Substitutions in a nanobody directed at ribosomal protein uL24

A glutamate exposed on a β-strand marks the modelled binding site on the large ribosomal subunit protein uL24 from Methanonatronarchaeia. The site also takes in other acidic residues, neighboring loops and a helical patch. All structures and binding outcomes described here were computed, not measured.

Target sequence, possibly a single domain: MTKQPRKQRKNRSNAPLHKRQKFMGANLSKKMQEKFDKKTMPVRVGDEVEVVRGDYKGEKGEVTEVDMKNERIAIEGVTIRKSDESQEPAYIHPSNIKIIDLDTSDRMRVKKLER

Starting nanobody: EVQLVESGGGVVQPGGSLRLSCAASGSIFSIYDMAWYRQAPGKQRELVALIKSDGSTESADSVKGRFTISRVNAKDTVYLQMNSLRPEDTALYYCYMFRLRILSLKEYWGQGTLVTVSS

This is the structural model for those sequences.
Amino acid sequence: MTKQPRKQRKNRSNAPLHKRQKFMGANLSKKMQEKFDKKTMPVRVGDEVEVVRGDYKGEKGEVTEVDMKNERIAIEGVTIRKSDESQEPAYIHPSNIKIIDLDTSDRMRVKKLER
Amino acid sequence: EVQLVESGGGVVQPGGSLRLSCAASGSIFSIYDMAWYRQAPGKQRELVALIKSDGSTESADSVKGRFTISRVNAKDTVYLQMNSLRPEDTALYYCYMFRLRILSLKEYWGQGTLVTVSS
């Protein structure tokens, strides 16, 4: 009898993933903090953000990608020019951005903001 | 830069069919709501049909049962299938792409494609 309970790939990977979703939080702009009495929110594709530190400080744009595995985001118009002239996203950690406008396509998020 | 490019307009006889297409570029199409508007000469622009990012649809009463809006996110394209066309459907048809944010409305309009229904 060689069949034993296989280690559920889901068991180990799911637990860290659930905790990692917290790491995608970013500060709200001062205006948004005052409006919603919240300091941070998980960043989502479609949010408008501003980079607040690092090489791209001051850049603004729409979040085009959220990579929870690597804890980074991509922002429209914020790219790296490679030595071969190609461009790729300049991936940025959520701690280096602030959210200046929130996407409302997710109704659960909207309900959470309404309290 | 976001661009919307409509196609599929033309001249068609009453009772005929046309399929309008609108291809989007420069954005994450799948999170946007899409709509078709039309404007006949001398009239105000009116909503024809709307399809939300979740795929749910709404249509104006004047076109229900005749026009069907659809989207294919893998192609960044929204469609309007127009059946049983009537002379009153003659108009410039505009593609509209939008997303509501808390502090703003992000919206884009196409240039329009002309549909003429005449015998």

Residues were numbered sequentially along each chain, without an antibody scheme. Each variant was compared with the template, the best design up to that point.

1. I28→A, in CDR1, was computed to be neutral. Isoleucine had rested against target V45 and T64, whereas alanine made no persistent contact. Binder K106 gained a salt bridge to target E62, possibly compensating. The starting design remained the template.

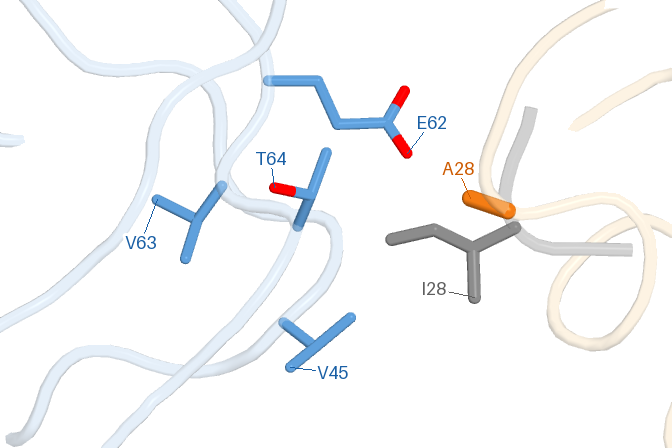
I28→A beside target V45, E62 and T64, with the old side chain gray, the new one orange and target residues blue. Here and below, any dashes link polar atoms that lie close in one sampled model; the text counts only contacts that most of the models share.

2. For R99→N, in CDR3, the computed effect was unfavorable. Arginine had formed salt bridges with target E62 and D103 and a hydrogen bond to the G46 backbone. The variant could not be placed reliably on the target; asparagine was probably too short to span these partners.

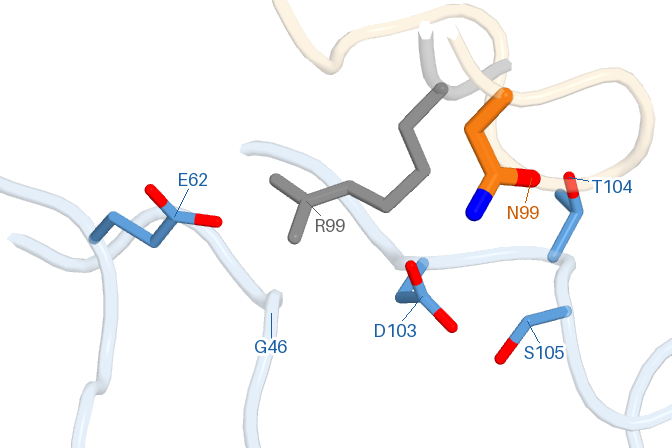
R99→N, overlaid on the template's pose, near target G46, E62 and D103.

3. The CDR3 substitution L103→F made no appreciable computed difference and was not kept. Like leucine, phenylalanine lay against target K31, M32, K35 and D101, with its backbone hydrogen-bonded to D101. The helical patch apparently had room for a ring, although binder I102 lost contact with target M32.

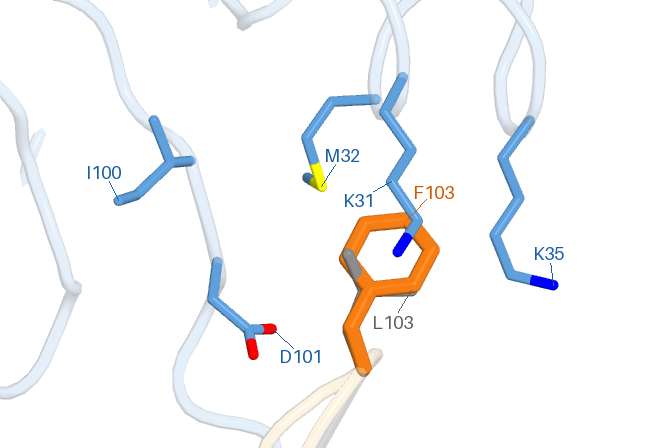
L103→F against target K31, M32, K35 and D101.

4. R99→D was computed to be unfavorable. No dependable pose was obtained. Aspartate lacks the reach of arginine and would bring a negative charge toward target E62 and D103, the former salt-bridge partners.

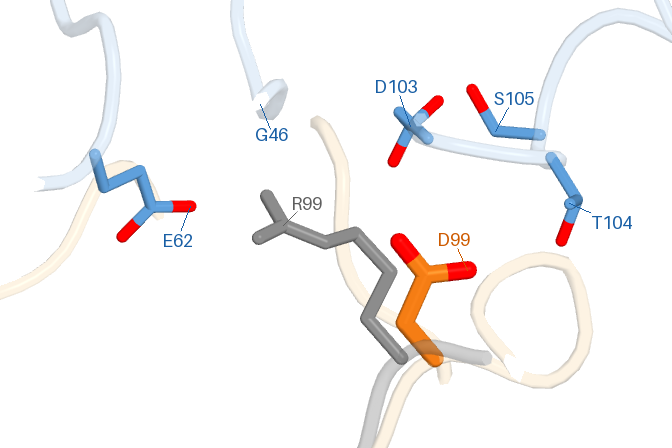
R99→D, overlaid on the template's pose, near target G46, E62 and D103.

5. G26→Y, in CDR1, was computed to be strongly favorable. Glycine had only grazed target E76; tyrosine packed against it and hydrogen-bonded to target E62. A ring tipped with a hydroxyl plausibly suited this acidic surface, outweighing the contacts that binder I102 lost with target M32 and K35. This variant became the template.

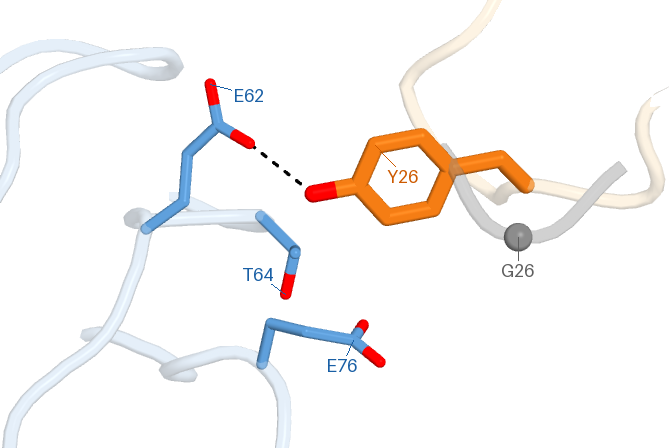
G26→Y near target E62, T64 and E76.

6. With S27→Q, the computed outcome was essentially unchanged, and serine was retained. Both side chains merely brushed target T64, suggesting that this CDR1 position lay at the margin of the interface.

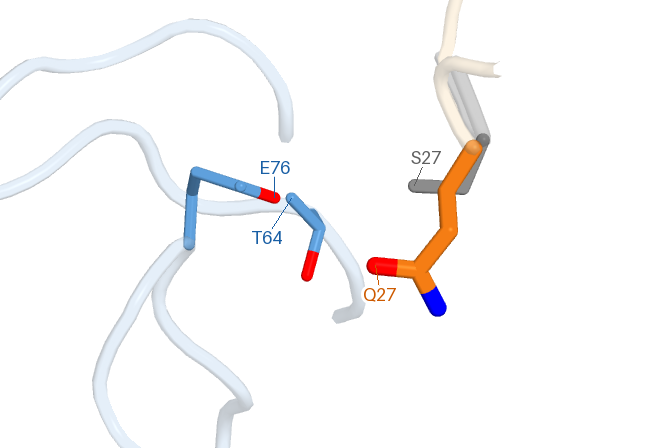
S27→Q near target T64 and E76.

7. The computed effect of I28→F was strongly unfavorable. Isoleucine in this template packed against target V45, E62 and T64, while phenylalanine kept only T64. Binder I102 regained target M32 and K35, and binder K106 paired with target E62, without rescuing the variant. Since alanine had been tolerated, albeit before Y26 was present, excess bulk seemed a likelier cause than lost packing alone.

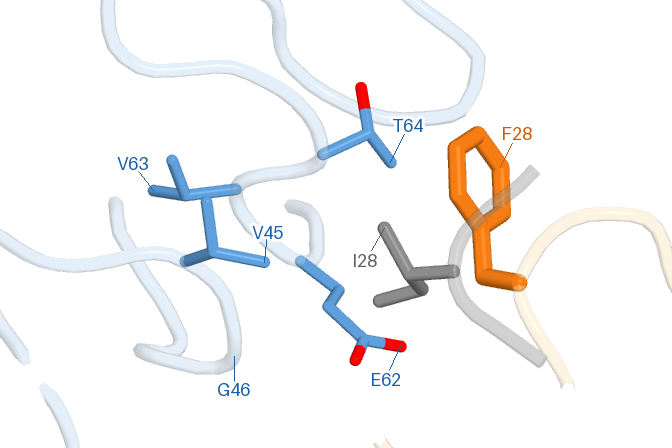
I28→F beside target V45, E62 and T64.

8. S104→R, in CDR3, was computed to be neutral and was not carried forward. Serine had hydrogen-bonded to target D101 through both backbone and side chain. Arginine kept only the backbone bond and formed no salt bridge, while binder R101 added packing against target E62. The serine hydroxyl thus appeared dispensable.

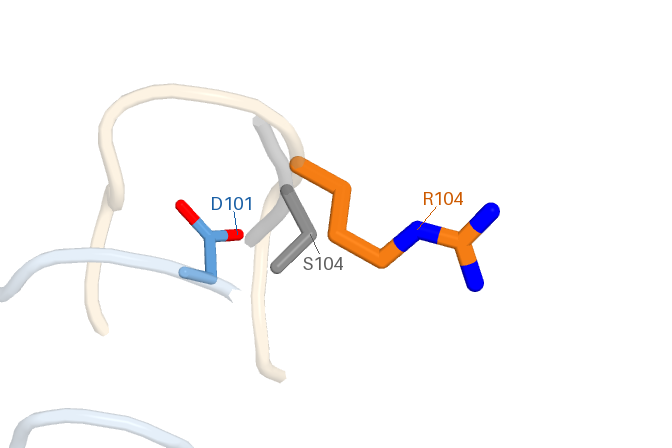
S104→R beside target D101.

9. L103→K gave an unfavorable computed result. Lysine retained target M32 and D101, including the backbone hydrogen bond, but lost leucine's contacts with K31 and K35. Its positive charge may have been repelled by those two target lysines, whose aliphatic stems are better partners for a nonpolar group.

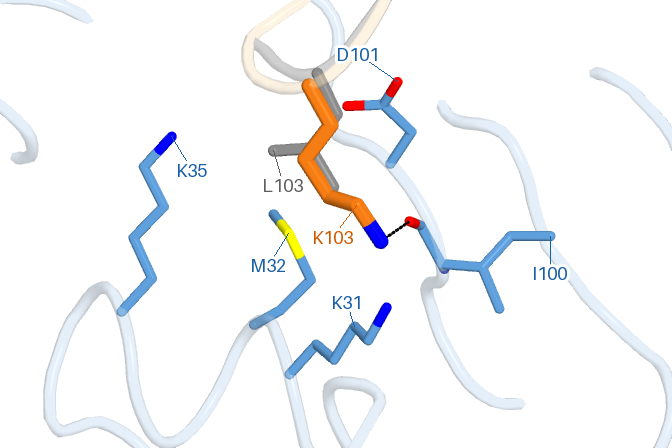
L103→K near target K31, M32, K35 and D101.

10. L103→I was computed to be about equivalent to the template, which stayed in place. Isoleucine kept the packing and backbone bond with target D101 but no longer touched K31, M32 or K35. That this loss was tolerated pointed to charge, more than missing contacts, as the difficulty with lysine.

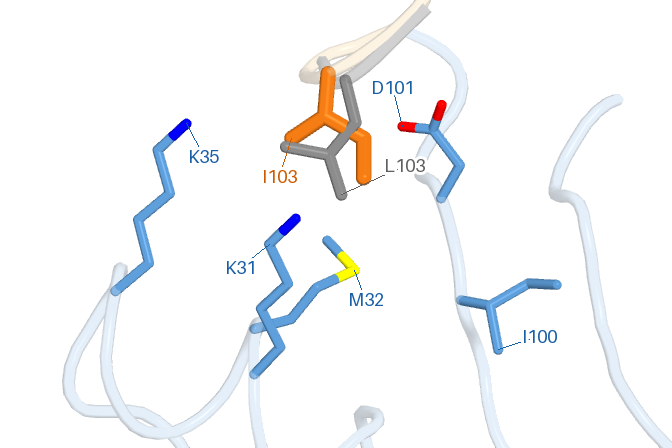
L103→I near target K31, M32, K35 and D101.

11. Together, the CDR1 substitutions Y26→G/I31→R were computed to be unfavorable. Glycine gave up the hydrogen bond to target E62 and most contact with E76. Arginine preserved isoleucine's packing on target V45 and added a salt bridge to E62. Binder I28 lost target V45 and T64, while binder I102 gained target V110. Removing the tyrosine could have explained the decline, so the effect of arginine remained unresolved.

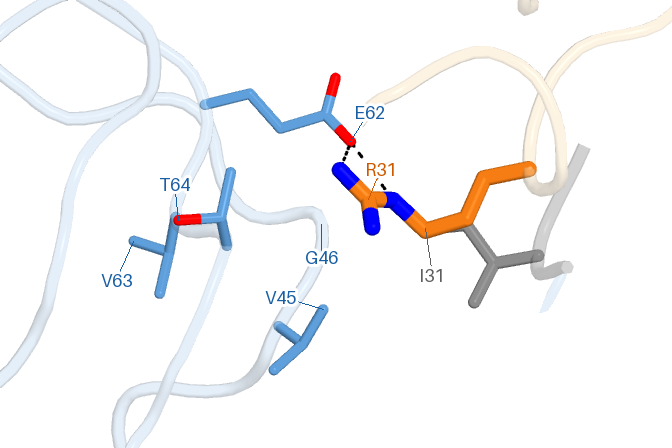
I31→R, one of the paired substitutions, near target V45, E62 and T64.

12. For Y26→V/R99→H, the computed outcome was strongly unfavorable. In the template, Y26 engaged target E62 and E76, and R99 made a salt bridge with target D103 and a hydrogen bond to S105. The variant had no trustworthy pose. Valine lacks a hydroxyl, and histidine is shorter than arginine and mostly uncharged, but their contributions could not be separated.

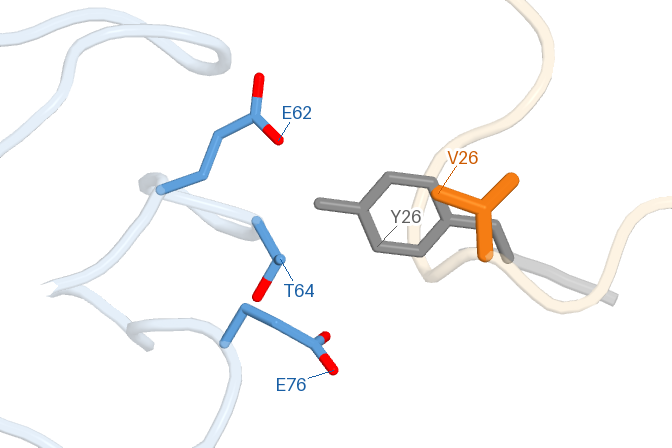
Y26→V, overlaid on the template's pose, near target E62, T64 and E76.

13. The CDR3 pair R101→M/L103→F was computed to be favorable. Methionine gave up arginine's salt bridges to target E48 and E62, kept its packing on D101 and L102, and added D103. Phenylalanine reproduced the contacts of leucine. Binder R99 regained target G46 and E62, perhaps because two arginines no longer competed for one glutamate, while binder I102 lost target L113. The earlier neutrality of L103→F hinted at a role for methionine, but neither was tested alone on this template. Both were carried forward.

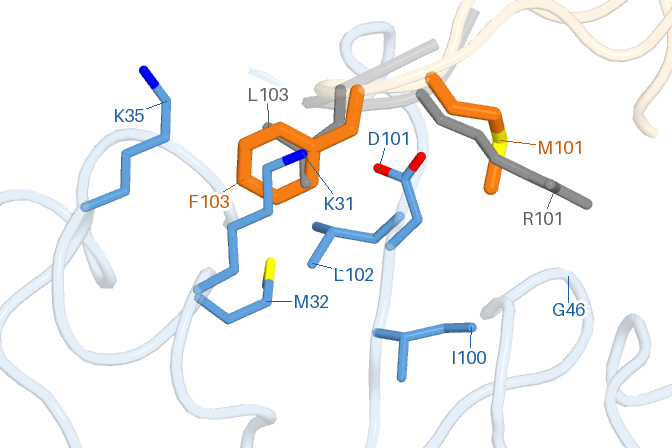
R101→M/L103→F among target K31, M32, K35, G46, D101 and L102.

14. I28→K/S104→N was computed to be unfavorable. Lysine kept target V45 and T64 and hydrogen-bonded to the T64 backbone, but lost isoleucine's packing on E62. Asparagine retained only the backbone bond to target D101, and binder K106 exchanged packing on target E62 for a salt bridge. The contacts did not reveal which substitution was responsible.

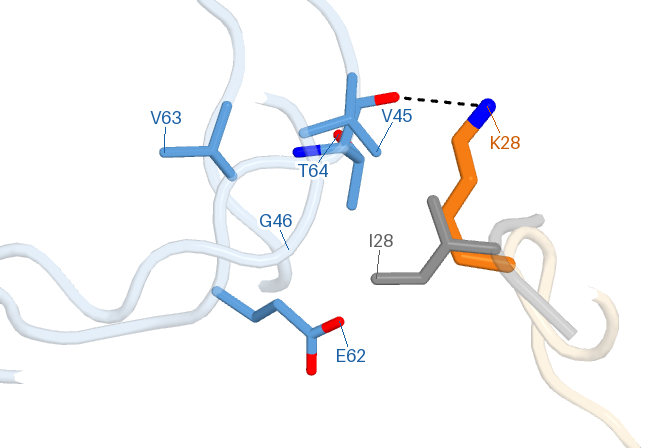
I28→K, one of the paired substitutions, beside target V45, E62 and T64.

15. R99→Q left the computed outcome much as it was, and the template was unchanged. Glutamine only packed against target D103, forfeiting both salt bridges and the contacts with G46. Positive charge was therefore apparently not essential here. Either glutamine's length relative to asparagine or the intervening substitutions may have explained this tolerance.

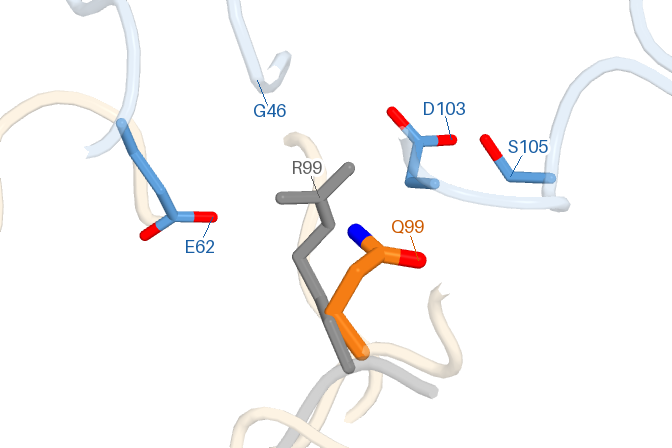
R99→Q near target G46, E62 and D103.

16. Computed against the template, R99→K was favorable. Lysine preserved the salt bridges to target E62 and D103 and the hydrogen bond to the G46 backbone, without arginine's packing on G46 and D103. Binder M101 gained contact with target D47. The smaller charged group may have fitted more easily, though the contacts did not clearly explain the gain. This variant became the template.

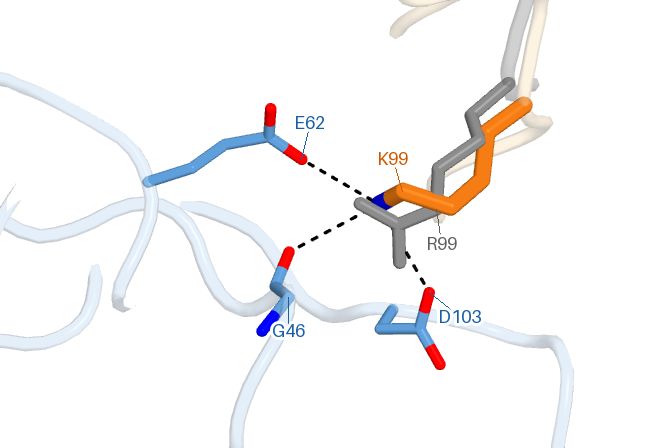
R99→K near target G46, E62 and D103.

The best design overall carried G26→Y/R99→K/R101→M/L103→F. It was computed to be strongly favorable relative to the start, with a confidently predicted interface.

Final nanobody: EVQLVESGGGVVQPGGSLRLSCAASYSIFSIYDMAWYRQAPGKQRELVALIKSDGSTESADSVKGRFTISRVNAKDTVYLQMNSLRPEDTALYYCYMFKLMIFSLKEYWGQGTLVTVSS

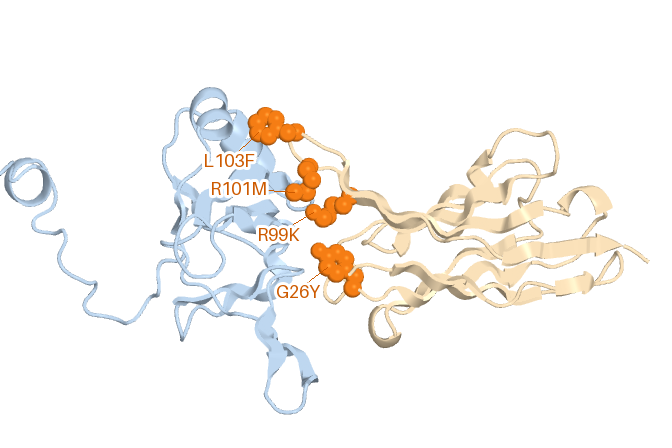
The final complex, with the target pale blue, the binder pale orange and the substituted side chains as orange spheres.

Overall, the predictions favored a binder that surrounded target E62 with hydrogen-bonding tyrosines at positions 26 and 32 and a long cationic side chain at 99, preferably lysine, reaching target G46 and D103 as well. Binder I28 and I31 covered target V45. In CDR3, the backbone at binder positions 100 and 102–104 hydrogen-bonded to target D101, L102 and T104, while binder I102 packed against target K35 and F36. Methionine at binder position 101 was favored together with phenylalanine at 103, where leucine and isoleucine were also tolerated. Binder positions 27 and 104 each accepted a larger polar residue.

The predictions argued against removing binder Y26, or placing asparagine or aspartate at 99, phenylalanine at 28, or lysine at 103. Despite the acidity of the site, additional salt bridges were no reliable guide to better predicted binding.